# Substitutions in a minibinder against a LytR/AlgR family response regulator

The target was a LytR/AlgR family response regulator transcription factor from Flavihumibacter.

Target sequence: MKELVFRTAGKWELVLQEEIQYIESCNKLSKVVTVHREYLLSTPLQVLADHLPPDLFIKVHRSFIVSKLHIRGISKGSVLVADKELPISRLGRSELKQKCRMFV

Starting minibinder: QSNELPPPGKPGKGRQIVIFASSITDKEDLEALLEVVEKNKEKTYTIEDGDKAIGYLTYLQVKKIAEYLLSRGIYTLNLSYEETEEILKKVDQ

Predicted complex (target, then binder):
Amino acid sequence: MKELVFRTAGKWELVLQEEIQYIESCNKLSKVVTVHREYLLSTPLQVLADHLPPDLFIKVHRSFIVSKLHIRGISKGSVLVADKELPISRLGRSELKQKCRMFV
Amino acid sequence: QSNELPPPGKPGKGRQIVIFASSITDKEDLEALLEVVEKNKEKTYTIEDGDKAIGYLTYLQVKKIAEYLLSRGIYTLNLSYEETEEILKKVDQ
Repeated sequence: MKELVFRTAGKWELVLQEEIQYIESCNKLSKVVTVHREYLLSTPLQVLADHLPPDLFIKVHRSFIVSKLHIRGISKGSVLVADKELPISRLGRSELKQKCRMFV
Repeated sequence: QSNELPPPGKPGKGRQIVIFASSITDKEDLEALLEVVEKNKEKTYTIEDGDKAIGYLTYLQVKKIAEYLLSRGIYTLNLSYEETEEILKKVDQ
């Protein structure tokens, strides 16, 4: 498993990829939600996503990338991650079906 | 007058949000921060800037700081402990 390293002024913050639950785009800022803390960064969502394995991190909405390891439920219009219900776009649902084994 | 941080907020049901001060460099960054705090009112916040942190702020304290800075045209969260305390005292009603 690879880690993501955030540089703050004068130190490095290490976040393991398996700890990341989802990433939310908040206008020009990105919020990285992990099992421990949430980090508010100026790094754009897609730049963060480019450093993450595409098989494990699924863009479900223009504003949300979710970790497959932390999905707790999927409905037609939303995905449940870390007790938060996140919206799914039409393209996002197609990507979920492609990357998740779904038994209906 | 001493350099007193505001009392830390109690942890809410959600996780703490860490704001890297270096991420706030212009007006739009502060406006985006305001949107985050309005959507996450139950969370506590820490502003980190290298070796210092101003921690366990409530959403309302972060909101007041950001609004004050916007009104003054100051687009940075690189604030001393004393500066932060002064801002919060000025915006308390």

All structures and binding outcomes described here were computed predictions, and none was tested by experiment.

## The binder's first strand, first helix and connecting loop

Step 1 introduced D26->E and A32->G into the starting design, the first parent, and predicted affinity fell. In the parent, loop residue D26 formed a salt bridge with target K28, and A32 in the first helix rested against target L29. The variant could not be placed reliably on the target. Glycine removes a nonpolar methyl group and tends to loosen helices, but its effect could not be separated from that of the longer acid. Neither substitution was kept.

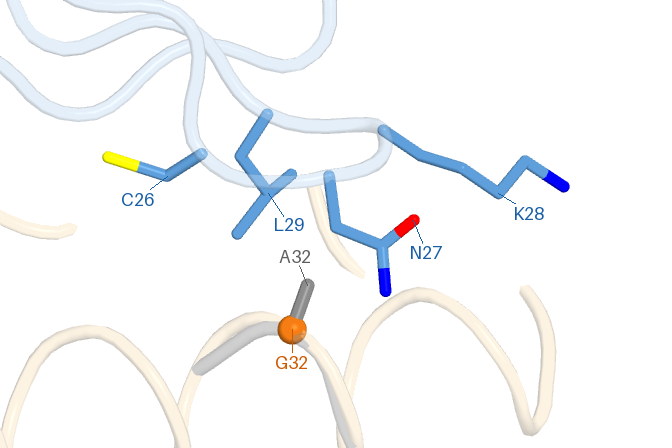
Binder A32->G near target C26, N27, K28 and L29, with the variant overlaid on the parent's pose, the old side chain in gray, the new in orange and target residues in blue. Throughout, dashed lines are the polar contacts of just the one model drawn; the text follows the consensus of the predictions, so the two can differ.

Step 2 combined S23->N with A32->L, and computed binding went down. Binder S23, in the loop after the first strand, had lain against target L41 and S42 and hydrogen-bonded to the S42 backbone. Both substitutions enlarged small side chains already in contact with the target, so crowding at either site could explain why no dependable complex emerged. The parent was retained.

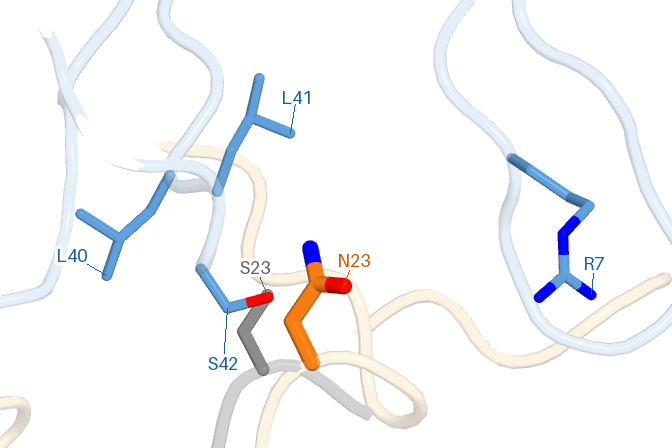
Binder S23->N beside target R7, L40, L41 and S42.

In step 3, I19->V left predicted affinity about the same and was not adopted. The isoleucine, in the first strand, had only grazed target L40, whereas valine settled against it. Elsewhere, the backbone hydrogen bond between binder G50 and target A9 disappeared. Either branched, nonpolar side chain appeared to suit this strand position.

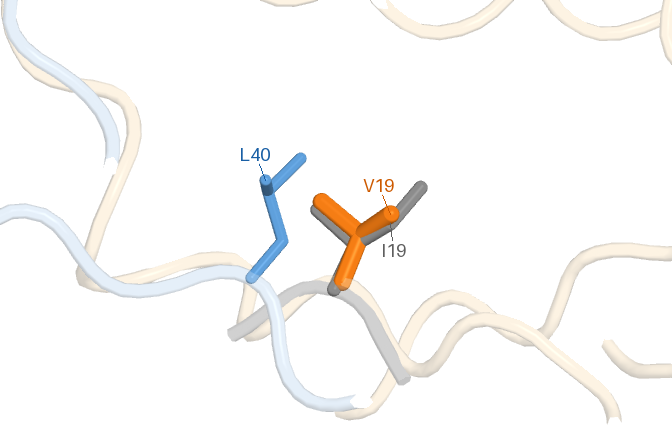
Binder I19->V and target L40.

Step 4 made A32->R alone, giving what was expected to be a weaker binder, and the parent stood. No trustworthy binding arrangement was found. Arginine is long and charged, probably a poor match for a site where a methyl group had met target L29, next to the positive target K28.

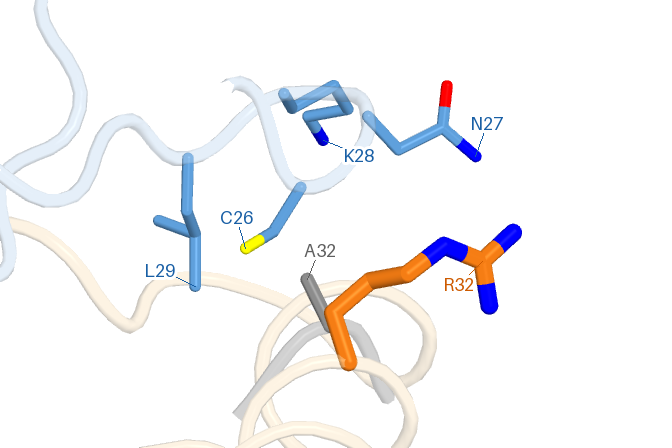
Binder A32->R with target C26, N27, K28 and L29.

With L33->Y in step 5, predicted affinity fell, and the substitution was discarded. This leucine of the first helix had made only glancing contact with target L29 and L40, yet the tyrosine variant had no well-defined position on the target. The larger, polar ring may have fitted poorly at the interface or within the binder itself.

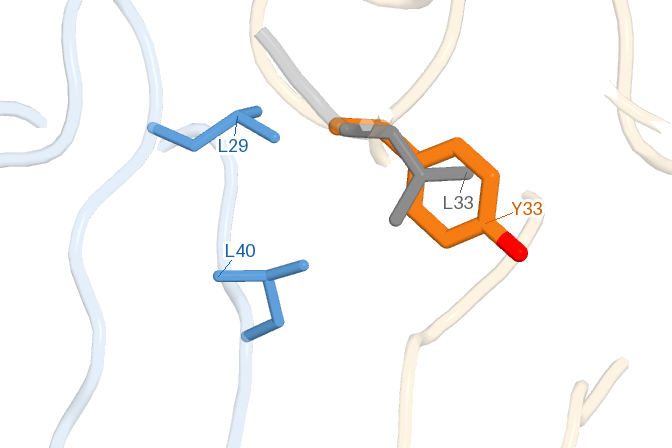
Binder L33->Y overlaid on the parent's pose, with target L29 and L40.

## The binder's strands and nearby loops

Step 6 paired D49->V with E85->K, and computed binding went up sharply, making this variant the parent. Binder D49, in the second strand, had brushed target A9, while valine made no lasting contact. Position 85, in the third helix, had no persistent target contact before or after. Binder I24 gained contact with target L29, but the hydrogen bond from binder S23 to target S42 and the salt bridge from binder E48 to target R37 were lost. These contacts did not explain the large gain, and neither substitution was tested alone.

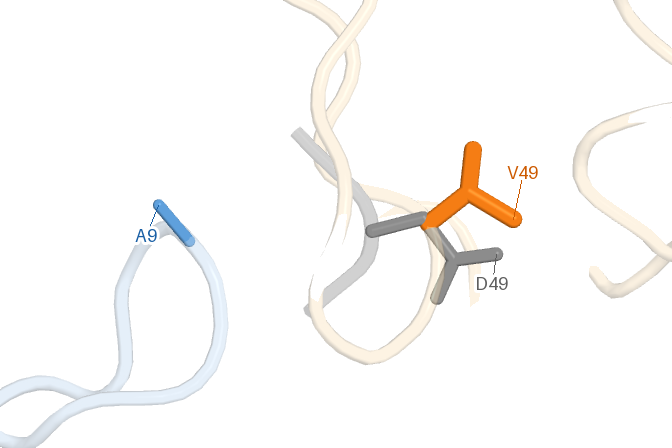
Binder D49->V and target A9.

Step 7, F20->P, made little difference to computed binding and was not carried forward. The phenylalanine, in the first strand, had spanned target T8, Y39 and L41, of which proline reached only T8. Binder S23 meanwhile shifted from target S42 to L41. The contacts gave no clear reason why losing the aromatic ring cost so little.

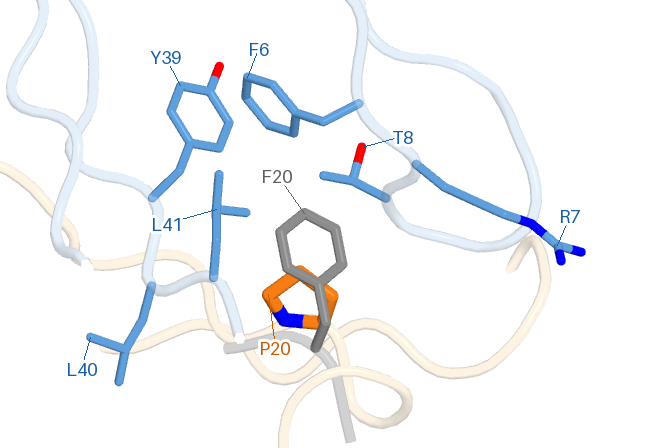
Binder F20->P among target F6, R7, T8, Y39, L40 and L41.

Step 8 brought Q16->N and K43->S, and predicted affinity fell, leaving the parent in place. In the first strand, N16 preserved the backbone hydrogen bond to target E38. Serine at loop position 43 gave up the lysine's salt bridge and packing with target E38, while also removing a positive charge near target K31. Binder R15 lost contact with target H36, and binder E28 gained a salt bridge to target K28. Losing the ion pair with target E38 was a plausible cause, though it was not isolated.

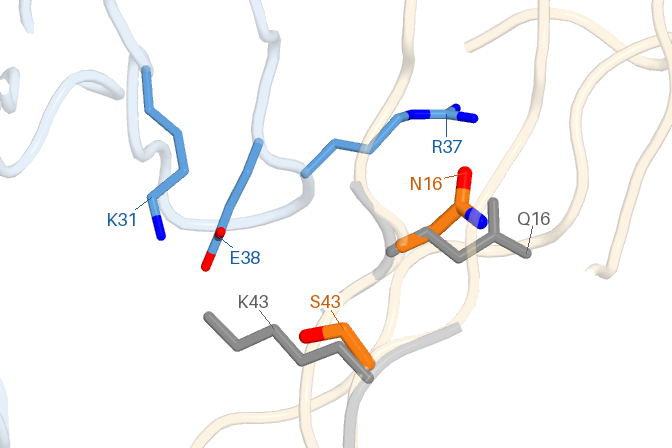
Binder Q16->N and K43->S with target K31, R37 and E38.

## Around target L29 and R37

In step 9, A32->S and Y56->N together raised predicted affinity, and both entered the parent. Serine kept alanine's contact with target L29, and loop position 56 had no regular target partner in either form. Binder Q16 gained a hydrogen bond to target R37. Serine was apparently small enough for position 32, although the gain could have come from either substitution.

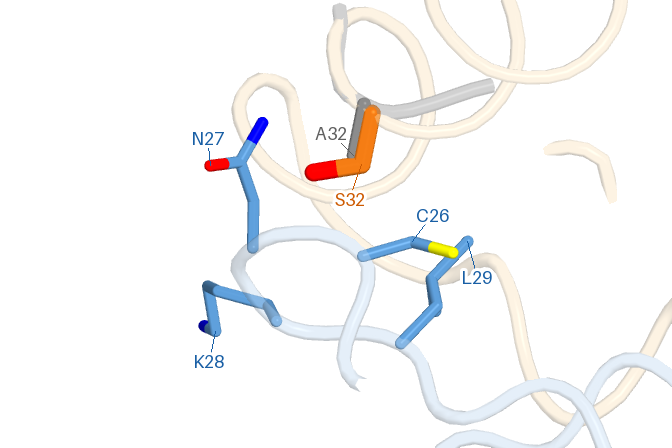
Binder A32->S beside target C26, N27, K28 and L29.

After Q16->E in step 10, computed binding held roughly steady, and the parent kept its glutamine. The hydrogen bond to target R37 became a salt bridge, and backbone pairing with target E38 persisted. A charged group is costly to draw out of water, which may be why the ion pair offered no advantage over the neutral bond.

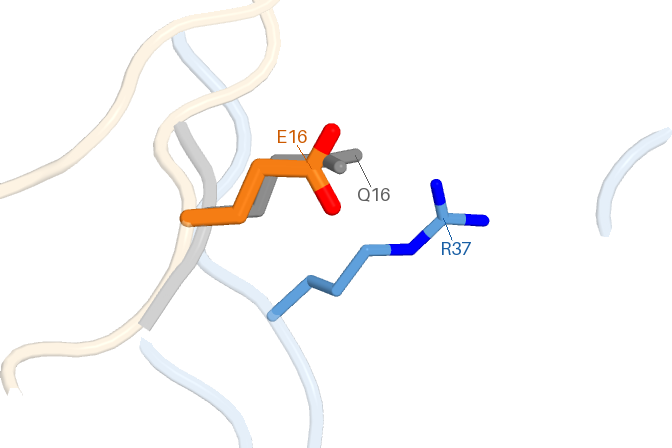
Binder Q16->E and target R37.

Step 11 joined Q1->G to E35->Y, with predicted affinity essentially unchanged, and neither was retained. The binder's first residue made no sustained target contact in either design. In the first helix, E35 had hydrogen-bonded to target N27, whereas tyrosine lay across target C26 and N27. Binder S23 also lost contact with target S42. The new packing may have roughly offset these losses.

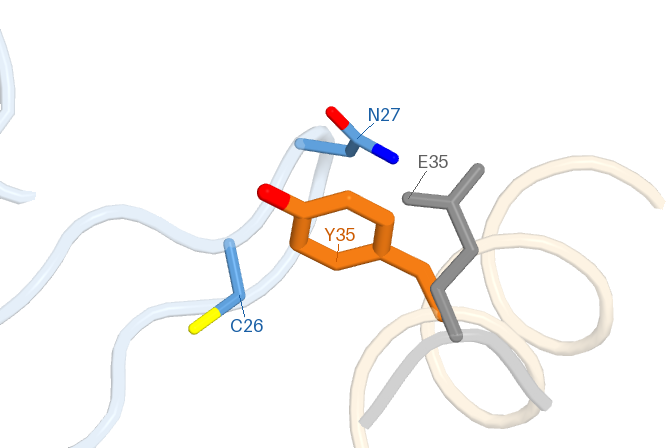
Binder E35->Y with target C26 and N27.

The variant of step 12, carrying R15->D and D51->E, was expected to be a weaker binder and was set aside. Loop residue R15 had skimmed target Q21 and the stretch from T34 to E38, and aspartate kept none of those contacts. At loop position 51, light contact with target A9 and G10 narrowed to A9. Binder K43 also no longer sat near target K31. An acid at position 15 may have been unfavorable near target E38, but the two substitutions were not separated.

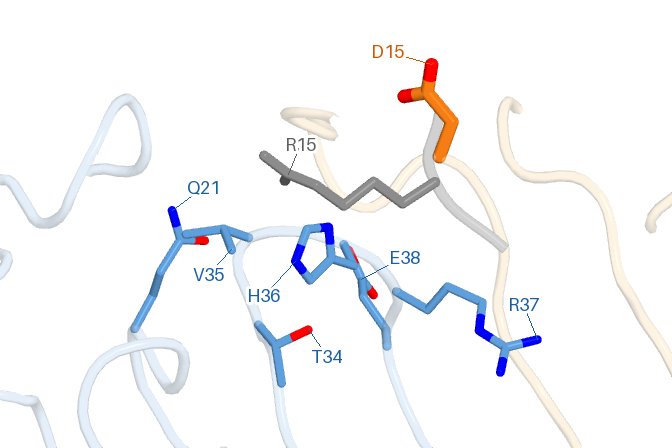
Binder R15->D near target Q21, T34, V35, H36, R37 and E38.

Step 13 made Q1->Y and Q16->K, and computed binding went down, so the parent remained. Position 1 again had no stable target partner. K16 kept the backbone bond to target E38 but replaced the hydrogen bond to target R37 with a close approach of two positive charges. Binder F20, S23 and E48 lost contacts with target F6, S42 and T8, respectively. Repulsion was a likely contributor, consistent with the tolerance of glutamate at this position.

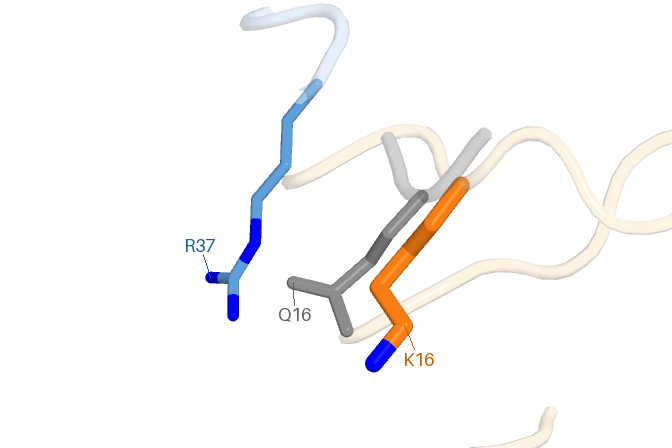
Binder Q16->K and target R37.

## The strand pairing and flanking nonpolar patches

Step 14 combined I17->R with K43->Y, and predicted affinity fell steeply. Both original side chains had engaged target E38, I17 by packing from the first strand and K43 through a salt bridge. The variant could not be docked with any certainty and was dropped. As in step 8, the lysine's charge was removed, although arginine could also have disturbed the paired strand.

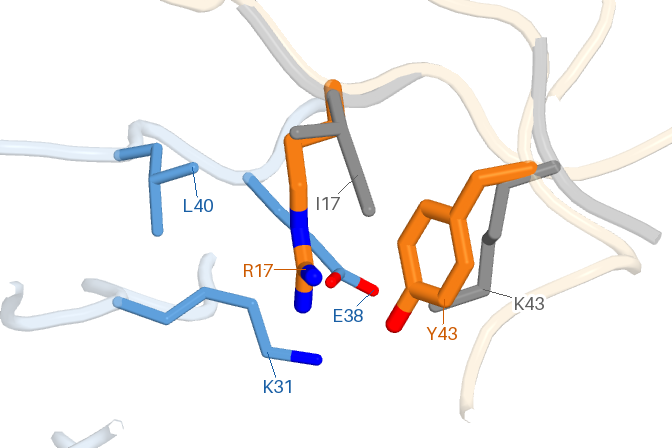
Binder I17->R and K43->Y overlaid on the parent's pose, with target K31, E38 and L40.

V18->W and D51->L, in step 15, gave a design expected to be a much weaker binder, which was not kept. Binder V18 had been central to the strand pairing, forming backbone hydrogen bonds with target E38 and L40 while its side chain met target Y39. Binder D51 had only lightly touched target A9 and G10. Tryptophan may have been too bulky for the strands to close, but the modelled complex was too uncertain to show this, and leucine may have contributed.

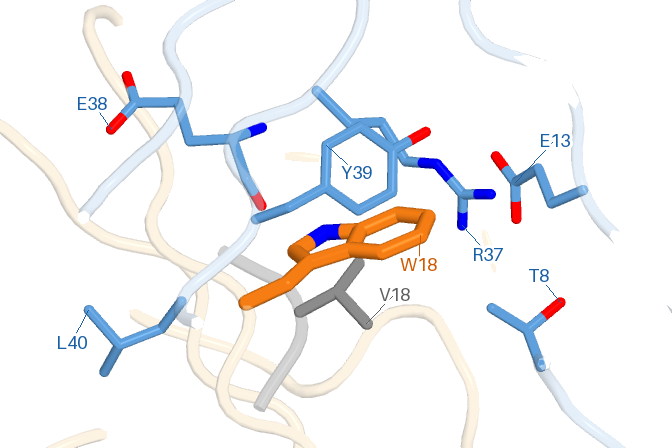
Binder V18->W overlaid on the parent's pose, with target T8, E13, R37, E38, Y39 and L40.

Step 16 made S32->M alone, and computed binding went down by a wide margin, so serine stayed. The serine had nestled against target L29, whereas the methionine variant found no reliable placement. Together with the leucine and arginine variants, this suggested a size limit at position 32 that applied to nonpolar and charged side chains alike.

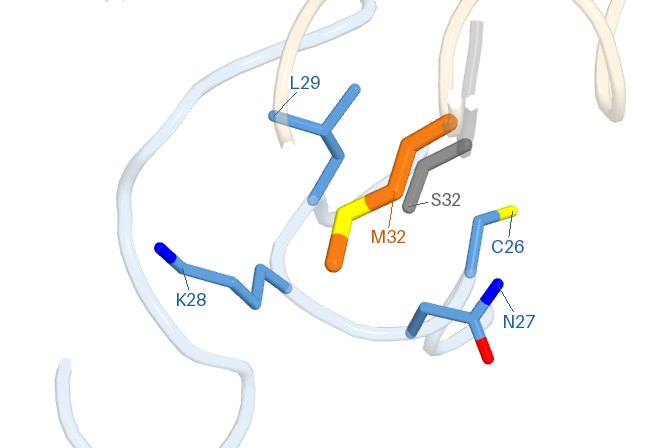
Binder S32->M with target C26, N27, K28 and L29.

In step 17, F20->I and S23->A lowered predicted affinity greatly and were rejected. In this parent, F20 contacted target F6, T8, Y39 and L41, but isoleucine reached only T8. Alanine preserved serine's contact with target S42. Binder I17 gained contact with target L40, and binder Q16 lost its hydrogen bond to target R37. Reduced coverage of the largely nonpolar patch was the most visible change, though the pair left its share uncertain.

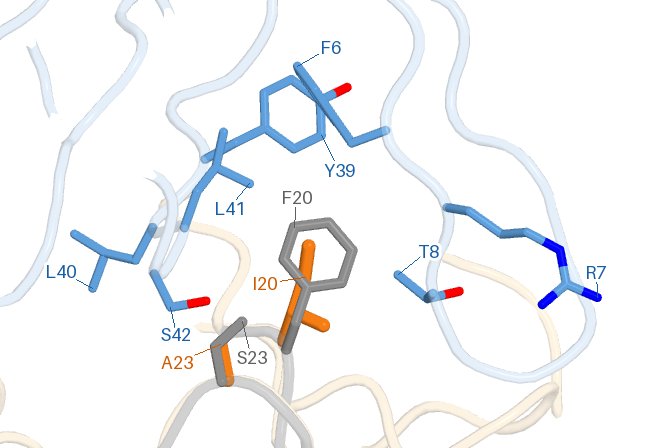
Binder F20->I and S23->A among target F6, R7, T8, Y39, L40, L41 and S42.

Step 18 tested F20->T by itself, and computed binding dropped far below that of the parent, which was kept. Threonine reached only target T8. Binder Q16 lost its hydrogen bond to target R37, binder S23 its contact with target S42, and binder D26 its salt bridge with target K28. Loss of the ring could not be the whole explanation, since proline had been tolerated in step 7. Side chains branched near the backbone, like threonine and isoleucine, may fit poorly here. Alternatively, the ring may have mattered more in this parent, where it also reached target F6.

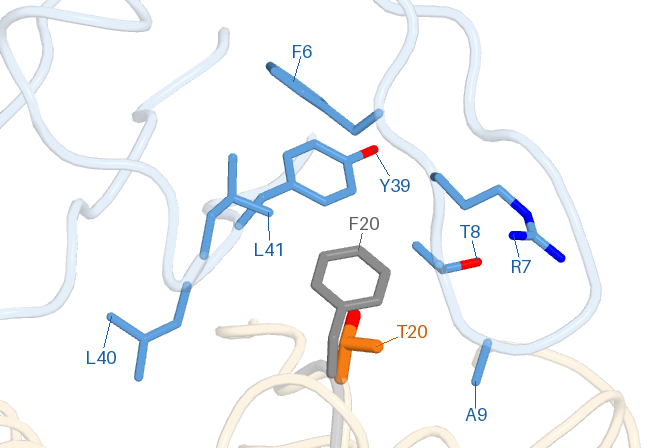
Binder F20->T among target F6, R7, T8, A9, Y39, L40 and L41.

With D29->Q in step 19, predicted affinity rose, and the variant became the parent. The aspartate, in the first helix, had scarcely reached target K28 and L29, whereas glutamine lay against both. The longer, neutral side chain probably suited the leucine and the lysine's hydrocarbon stem better than a short acid did. The gain came despite the loss of the salt bridge between binder D26 and target K28.

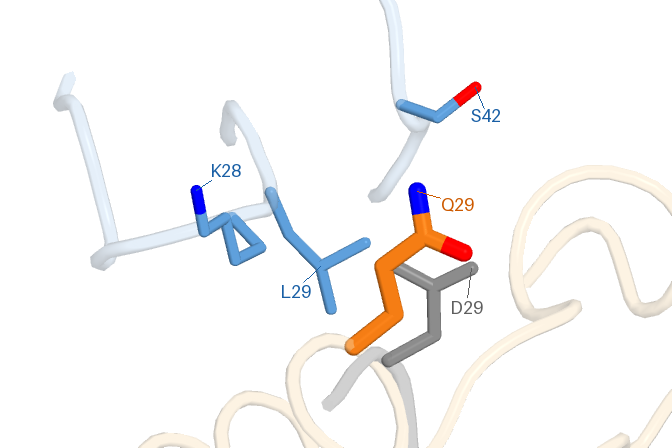
Binder D29->Q with target K28, L29 and S42.

## The interface as a whole

The best design was that of step 19, carrying D29->Q, A32->S, D49->V, Y56->N and E85->K. Its interface was modelled with confidence, and it was expected to be a much stronger binder than the starting design.

Final sequence: QSNELPPPGKPGKGRQIVIFASSITDKEQLESLLEVVEKNKEKTYTIEVGDKAIGNLTYLQVKKIAEYLLSRGIYTLNLSYEETKEILKKVDQ

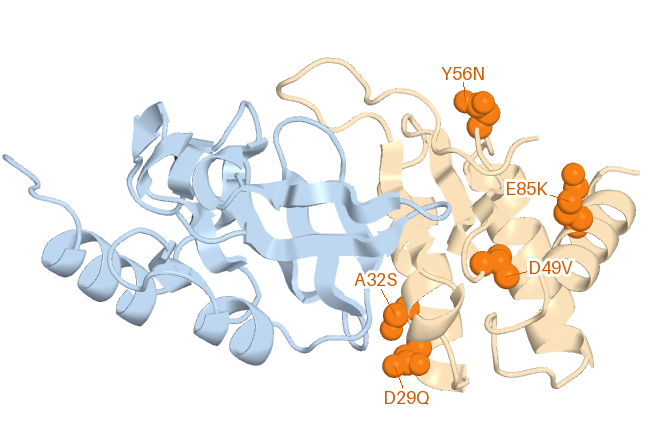
The final complex, with the target in pale blue, the binder in pale orange and side chains that differ from the start as orange spheres.

The predictions favored a binder strand paired with target E38 to L40 through the backbones of binder Q16 and V18. Glutamine or glutamate suited position 16 beside target R37, and branched nonpolar residues served at positions 17 to 19. Binder F20 covered target F6, T8, Y39 and L41, with proline the only tolerated replacement tried. Nearby, the small binder S23 met target L41 and S42, and the positive binder K43 paired with target E38.

On the first helix, the predictions favored a close fit around target L29, with neutral glutamine at position 29, alanine or serine at 32, and leucine over tyrosine at 33. Binder V36 added nonpolar contact with target C26 and L40. Binder V49 and K85 were strongly favored as a pair, for reasons the contacts did not reveal.

The clearest things to avoid were long side chains at binder position 32, tyrosine at 33 and threonine at 20. Less certainly, because they were tested only in pairs, the predictions also disfavored an acid at 15, lysine at 16, arginine at 17, tryptophan at 18, isoleucine at 20, glycine at 32 and loss of the lysine at 43.